Scientist: The target is a von Hippel-Lindau disease tumour suppressor beta domain-containing protein from Cyanophyceae.

Its sequence is: MSLKNCFWTSAVILGTFATLMPVPVLAQKKHPAEEIGIRSVNGNLSTSITFVNNRQQIVKVQWLDYRGKRKFYKTLSPSEQYDQQTYLTHPWLITDTSNNSLYLFFPDAQPRTIEIQ

The starting nanobody is: QVQLVESGGGLVQAGGSLRLSCAASRSISNVYAMGWYRQAPGKQRELVADIVYGDYTRYADSVKGRFTIARDNAKNTAYLQMNSLKPEDTAVYYCNALILGRRAELLWGQGTQVTVSS

Structure prediction before any mutation:
């Protein structure tokens, strides 16, 4: 009669109950002007902006509409140019790909080149 | 260097009126917008009124019909006429201005206290 010692290795799997707590969604960084409700207003002066992305990162060109809300227009790769028809009283917001604000620009009465740096 | 200076705050009984003024400490050009905000203790700062491109105005619902914003573009001075004041209008009132340049820049004043007693 051979006696076999069976060692049950009780791996107590400390199941870390990952509590399904909601991860807080980080708020996108608004430009200070957005927080105060800066918006496009009607104007008669048609003009243009040429955006030039001089950053090493991708940026997004967004219009602030008549309600002060962002409207996406274009993603710019490094060194890319983009011509945008607009009006003198229309603000344009530049964001990163996570929609954090970088800069706010207004057009000039004459066509304007904006180098995003 | 440029500062916005509010004036005209104070203590007033409910139903009364106050006129706030906001002026720059030095002459500034290319002011696109001016506005008034308020913050009561324990609350977030909220829009009261703004004026964009001279004549385009906006008001908080709570002040429509009682408050009037105006702007003297020659002096870059904003005014807030506050009529029919209520205790819930009690707050620190801040003015701001959006200045155009190579990029838009927002300036804030230091605030003026408005207290409306019942």
């Amino acid at each position: 009669m051979s006696l076999k010692n069976c060692f049950w290795t009780s791996a107590v799997i400390l199941g870390t109950f990952a509590t399904l707590m909601p991860v807080p969604v980080l708020a996108q960084k608004k430009h200070p002007a957005e927080e105060i409700g800066i918006r496009s207003v009607n104007g008669n002066l048609s003009t243009s902006i040429t955006f030039v992305n001089n950053r090493q990162q991708i940026v997004k060109v967004q219009w602030l509409d008549y309600r002060g809300k962002r409207k996406f227009y274009k993603t710019l790769s490094p060194s890319e140019q983009y011509d945008q028809q607009t009006y003198l009283t229309h603000p344009w917001l530049i964001t990163d790909t996570s929609n954090n604000s970088l800069y706010l620009f207004f057009p000039d009465a004459q066509p304007r080149t904006i180098e995003i740096q | 260097q440029v500062q916005l200076v509010e004036s005209g705050g104070g203590l007033v009984q409910a139903g009364g009126s106050l006129r706030l003024s906001c002026a720059a400490s030095r002459s500034i050009s290319n002011v696109y917008a001016m506005g008034w905000y308020r913050q009561a203790p324990g609350k977030q700062r909220e829009l009261v009124a703004d004026i964009v491109y001279g004549d385009y105005t906006r008001y908080a619902d709570s002040v429509k019909g009682r408050f009037t914003i105006a702007r003297d573009n020659a002096k870059n001075t904003a005014y807030l006429q506050m009529n029919s004041l209520k205790p819930e209008d009690t707050a620190v009132y801040y003015c701001n201005a959006l200045i155009l340049g190579r990029r838009a820049e927002l300036l804030w004043g230091q605030g003026t206290q408005v207290t409306v007693s019942s």

Numbering runs sequentially along each chain, not by an antibody scheme. How does the nanobody sit?

Colleague: All structures and outcomes here are computed, not measured. The binder's CDR3 lies along a target strand, Y103 to F105, and reaches the target's I38, F106 and R112. The binder's L106 and framework residues Y37 and W108 rest against a helix bearing P32 and I36. Y32 in CDR1 meets the target's T89 and F106, while CDR2 lies by T89 and a target loop spanning R39 to N42.

Scientist: Is the first step, Y53N/L100F, likely to strengthen binding?

Colleague: No, it probably weakens it greatly. The binder's Y53, in CDR2, leans on target T89, and L100, in CDR3, on target F106. One substitution removes a ring and the other adds one, and the variant has no reliable pose. Either could be responsible.

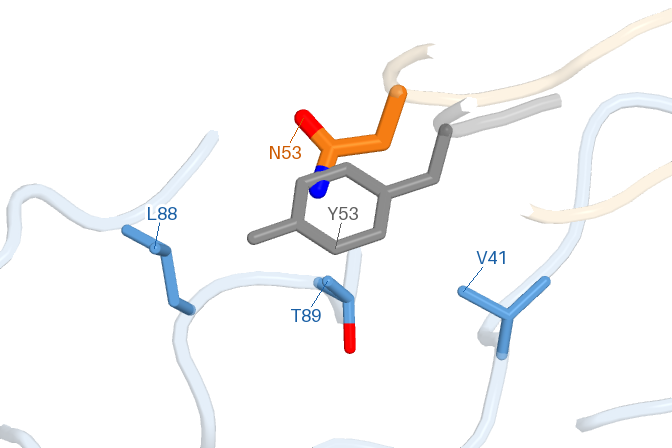
Y53N beside target V41, L88 and T89, with the old side chain gray, the new one orange and target residues blue. Throughout, dashed lines are the polar contacts of just the one model drawn; some don't hold up in repeat predictions, and the text doesn't count them.

Scientist: Is the Y32F variant predicted to strengthen or weaken binding?

Colleague: Predicted to strengthen it greatly, so it becomes the best design so far. The binder's tyrosine touches target F106 and hydrogen-bonds to the backbone of T89. Phenylalanine gives up that bond but nestles against I38, T89 and F106. This largely nonpolar spot seems to suit a ring without a hydroxyl.

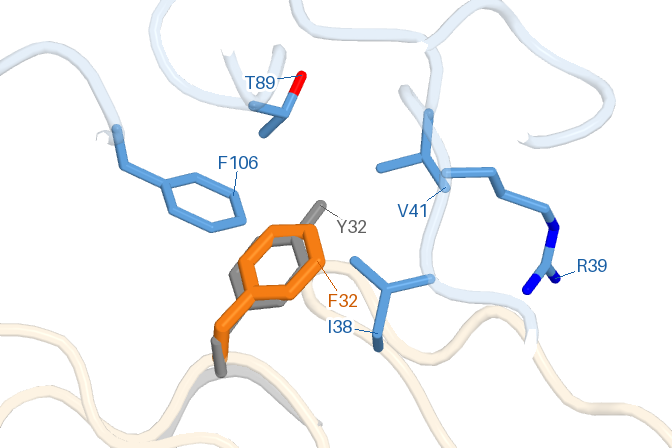
Y32F among target I38, R39, V41, T89 and F106.

Scientist: With F32 in place, is R58D harmful or helpful to the predicted complex?

Colleague: Very harmful. The binder's R58, in CDR2, sits near the like charge of target R39, so an acid might seem attractive. But arginine also rests against R39 and hydrogen-bonds to the target's I36 backbone. Short aspartate probably can do neither, and no dependable pose emerges.

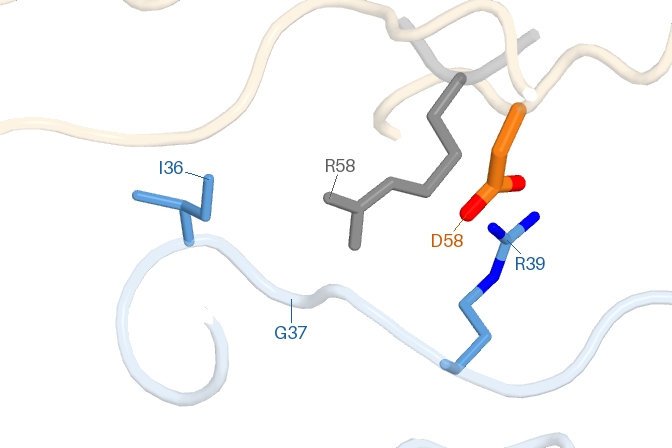
R58D near target I36, G37 and R39.

Scientist: In the model, does N96K tighten or loosen the complex?

Colleague: It loosens it greatly, leaving the pose uncertain. The binder's N96, at the base of CDR3, only grazes target I36, so lost contacts explain little. A long, charged lysine may fit poorly so near that nonpolar residue.

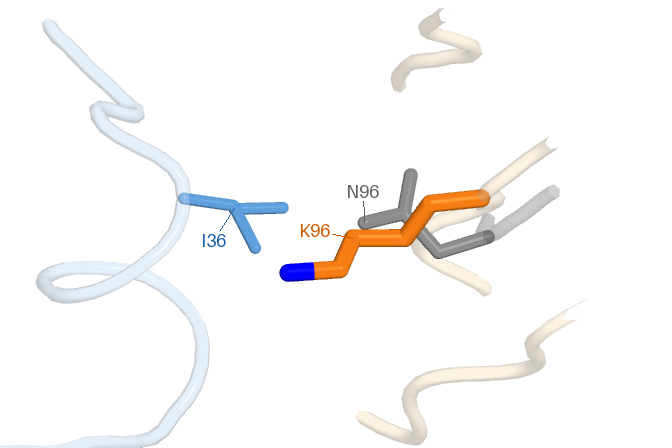
N96K beside target I36.

Scientist: Where is R102K/L106R predicted to land relative to the best design so far?

Colleague: Far below it, with no trustworthy pose. In CDR3, R102 bonds to target R112 through its backbone, which lysine could also do. The binder's L106 covers target P32 and I36, so putting a charge there is the likelier problem, though the pair cannot be separated.

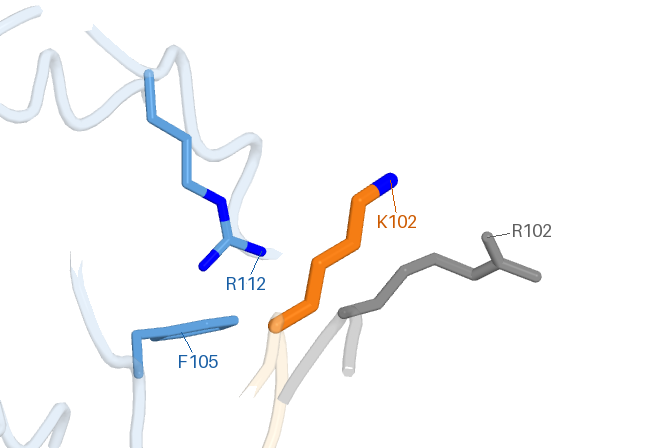
R102K, laid onto the earlier design's pose, near target F105 and R112.

Scientist: Judge V52T/A104N: does predicted binding drop?

Colleague: Yes, steeply, and the placement becomes unreliable. The binder's V52, in CDR2, touches target V41. Its A104, in CDR3, pairs backbone to backbone with target L104 and fits against L104 and F106. Both substitutions bring polar groups to nonpolar contacts, and either may cost.

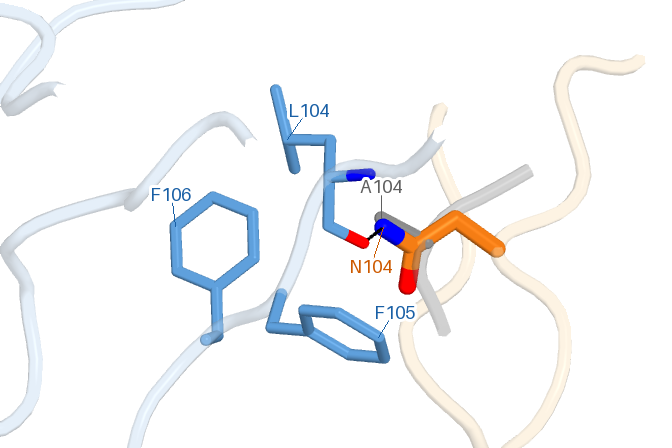
A104N by target L104, F105 and F106.

Scientist: Is F32Y/V52A likely to strengthen binding?

Colleague: No, it probably weakens it a great deal. The restored tyrosine keeps target F106 but loses the packing on I38 and T89. Alanine at binder position 52 loses target V41 and finds no lasting partner. Undoing Y32F could itself explain much of the fall, so alanine's share is unclear.

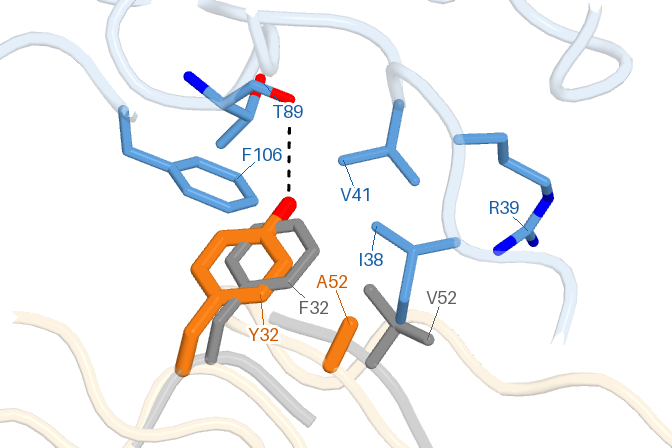
F32Y/V52A with target I38, R39, V41, T89 and F106.

Scientist: Is L106N predicted to strengthen or weaken binding?

Colleague: Predicted to weaken it sharply, with no settled pose. This time binder position 106 changes alone. Leucine covers P32 and I36 on the target helix, and a shorter, polar asparagine is presumably a poor match for that greasy surface.

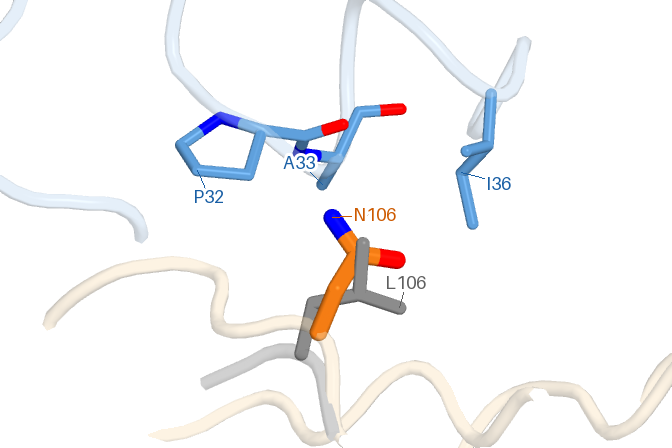
L106N, laid onto the earlier design's pose, beside target P32, A33 and I36.

Scientist: Is L98I harmful or helpful to the modelled complex?

Colleague: Very harmful. The binder's L98, in CDR3, fits among target A33, I38 and F106. Isoleucine is just as large and nonpolar but branches nearer the backbone, and the variant cannot be placed with confidence. That suggests shape matters here.

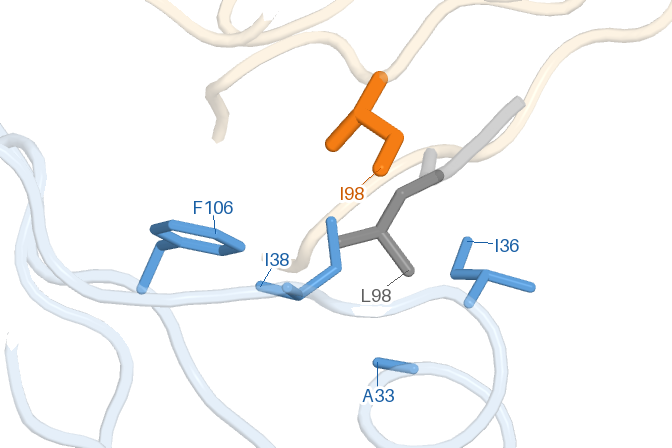
L98I among target A33, I36, I38 and F106.

Scientist: Does Y56I/L98H tighten or loosen the modelled complex?

Colleague: It loosens it severely, and no credible pose remains. The binder's Y56, in CDR2, lies on target V41 and hydrogen-bonds to the N42 backbone, a bond isoleucine's side chain cannot make. Histidine meanwhile brings a polar ring into L98's nonpolar niche. Both may contribute.

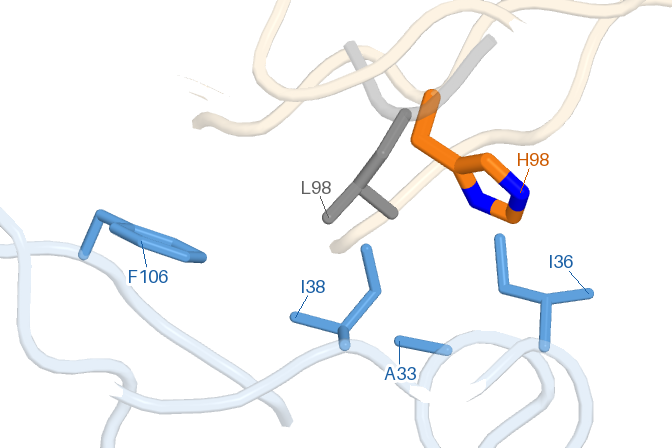
L98H with target A33, I36, I38 and F106.

Scientist: Where does F32L land against the best design so far in the predictions?

Colleague: Far below it, without a firm pose. Leucine keeps binder position 32 nonpolar, but it probably cannot span target I38, T89 and F106 as the broad, flat ring does.

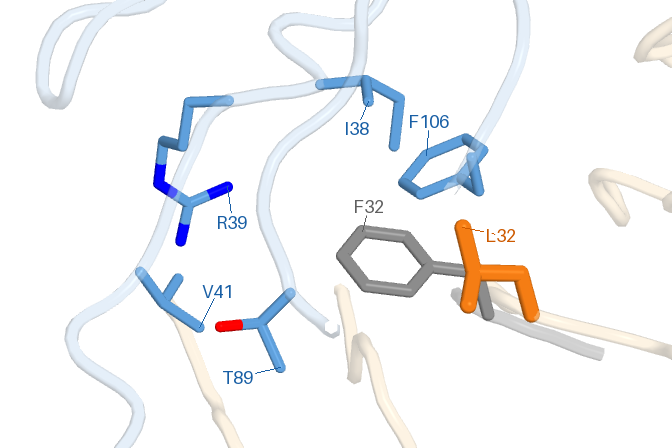
F32L near target I38, R39, V41, T89 and F106.

Scientist: Judge L100I/R102H: does predicted binding drop?

Colleague: No, it climbs, and this is now the best design so far. Isoleucine touches target F106 just as leucine does. Histidine keeps the backbone hydrogen bond to target R112 and adds another bond to it, while probably easing the positive charge nearby. That is a plausible source of the gain, but the substitutions come together, so neither earns sole credit.

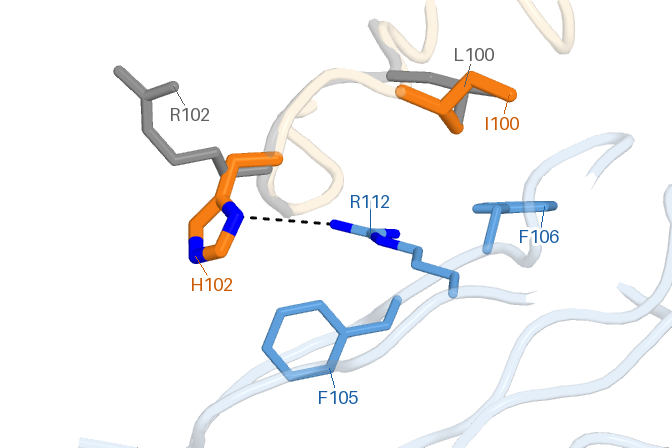
L100I/R102H beside target F105, F106 and R112.

Scientist: With those carried forward, is R103V likely to strengthen binding?

Colleague: No, it is probably neutral, so R103 stays. Arginine and valine at this CDR3 position both lie against target Y103 and F105, and the binder's Y53 picks up a contact with target V41. The site seems to use the side chain's carbon surface, with little need for its charge.

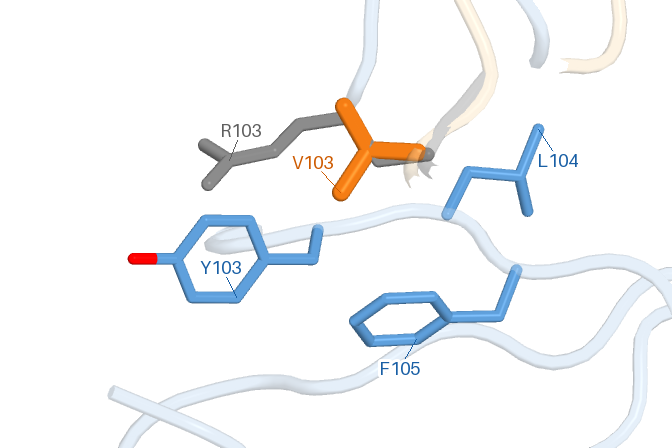
R103V against target Y103, L104 and F105.

Scientist: Is L106I predicted to strengthen or weaken binding?

Colleague: Predicted to weaken it greatly. Yet isoleucine keeps target P32 and I36 and adds A33. The binder's D50 also gains a salt bridge with target R39, and its Y53 reaches target V41. The contacts do not explain this loss, though leucine's particular shape may matter.

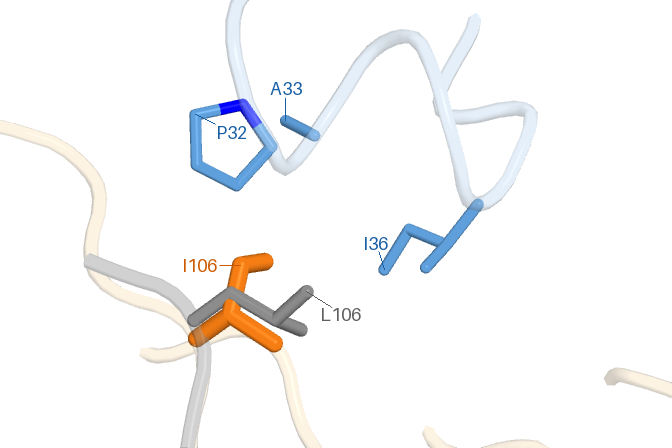
L106I beside target P32, A33 and I36.

Scientist: Is I100L/A104N harmful or helpful to the predicted complex?

Colleague: Very harmful. Leucine still meets target F106. Asparagine touches F106 too and bonds to the target's L104 backbone, but alanine's backbone pairing and packing with L104 are gone. Elsewhere, the binder's L98 loses target A33, H102 its backbone bond to R112, and R103 its contact with target Y103. New contacts from binder D50 to target R39 and binder Y56 to target N42 do not compensate. The larger residue at 104 may displace CDR3, although it is not tested alone.

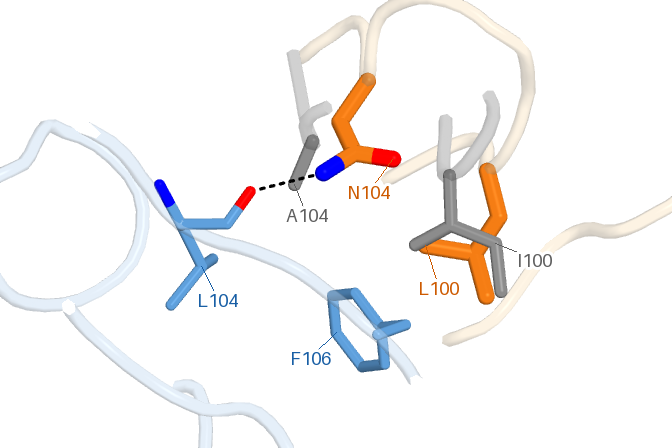
I100L/A104N near target L104 and F106.

Scientist: In the model, does D50T tighten or loosen the complex?

Colleague: It loosens it. The binder's D50, in CDR2, only brushes target I36 and R39, and threonine holds no steady contact. The binder's V52 also slips off target V41, and R58 stops packing against R39. The acid may help position CDR2, perhaps by balancing the two arginines.

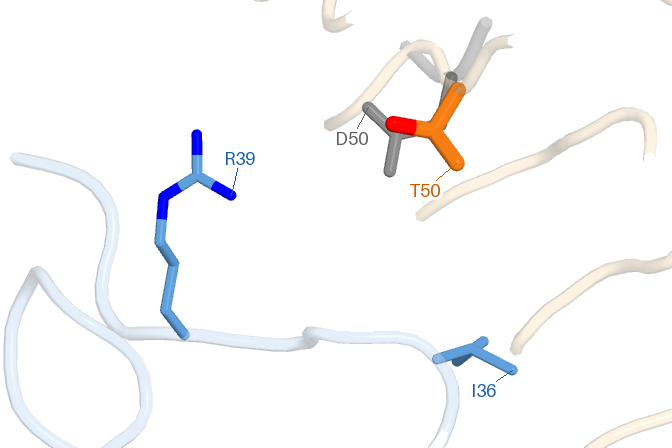
D50T near target I36 and R39.

Scientist: Where is Y56F/I100Y predicted to land relative to the best design so far?

Colleague: Below it. Phenylalanine stays on target V41 but lacks the hydroxyl for bonding to the N42 backbone. Tyrosine at 100 still touches target F106, and the binder's G101 gains a backbone bond to target R112. The lost bond or the added bulk could be the cost.

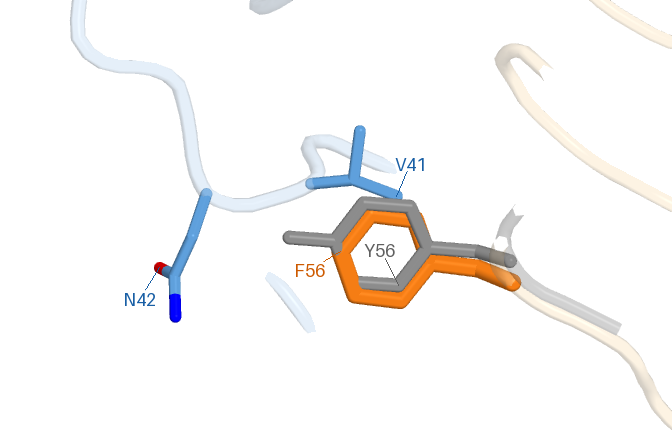
Y56F beside target V41 and N42.

Scientist: Judge F32Y/I100L: does predicted binding drop?

Colleague: Yes, it drops. Here tyrosine keeps target I38, T89 and F106 and adds hydrogen bonds to the R39 and T89 backbones, while leucine keeps F106. Only the contact between binder V52 and target V41 disappears, so the contacts explain little. Burying a hydroxyl may cost more than its bonds repay, but I100L could also contribute.

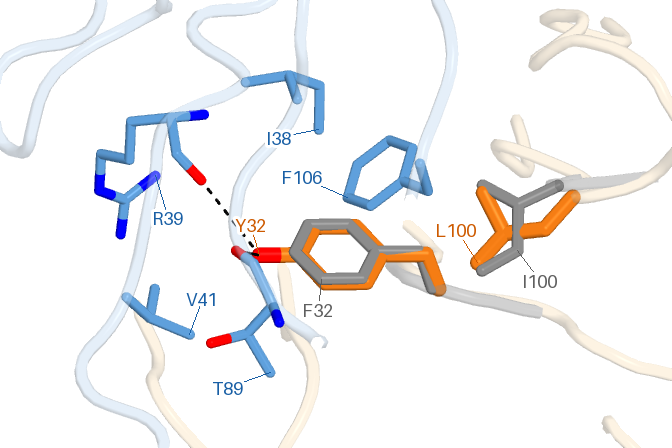
F32Y/I100L among target I38, R39, V41, T89 and F106.

Scientist: Is R58P/L106E likely to strengthen binding?

Colleague: No, it probably weakens it greatly, and no convincing pose is found. Proline cannot supply arginine's hydrogen bond to the target's I36 backbone and may distort CDR2. Glutamate puts a charge against nonpolar target P32 and I36. Both binder positions also fare badly in single substitutions, so either change could suffice.

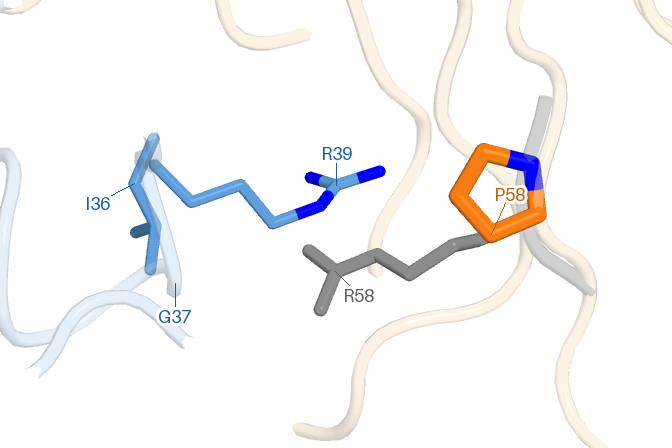
R58P, laid onto the earlier design's pose, near target I36, G37 and R39.

Scientist: Which design comes out best overall?

Colleague: Y32F/L100I/R102H, which has a confidently modelled interface and is predicted to bind far better than the start.

Its sequence is: QVQLVESGGGLVQAGGSLRLSCAASRSISNVFAMGWYRQAPGKQRELVADIVYGDYTRYADSVKGRFTIARDNAKNTAYLQMNSLKPEDTAVYYCNALIIGHRAELLWGQGTQVTVSS

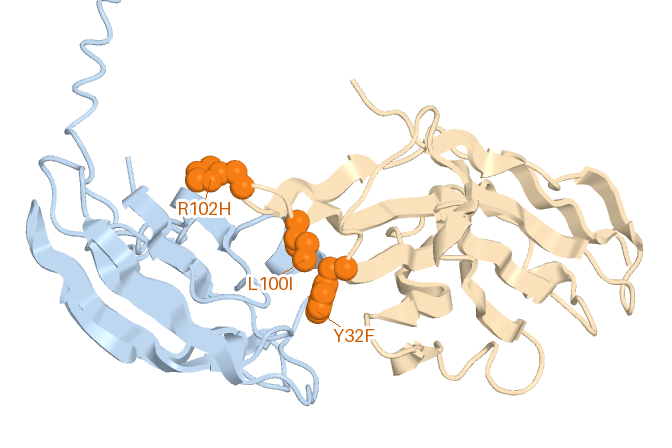
The whole final complex, with the target pale blue, the binder pale orange and side chains that differ from the start as orange spheres.

Scientist: So what does this target want from a binder?

Colleague: The predictions favor closely fitted nonpolar side chains over the target's helix, I38 and F106. On the binder, that means phenylalanine at 32 and leucines at 98 and 106, with Y37 and W108 against target I36. A small alanine at 104 appears to suit pairing with the target strand. Isoleucine at 100 and histidine at 102 are favored as a pair, facing target F106 and R112, while 103 accepts arginine or valine.

In CDR2, they favor keeping R58 for its bond to the target backbone and D50 as apparent support. V52, Y53 and Y56 also look worth keeping, though none is changed alone.

They disfavor polar or charged replacements at the nonpolar contacts, lysine at 96, tyrosine or leucine at 32, and even isoleucine at 98 or 106. Extra contacts alone do not make a better predicted binder; on this surface, side-chain shape seems to count for more.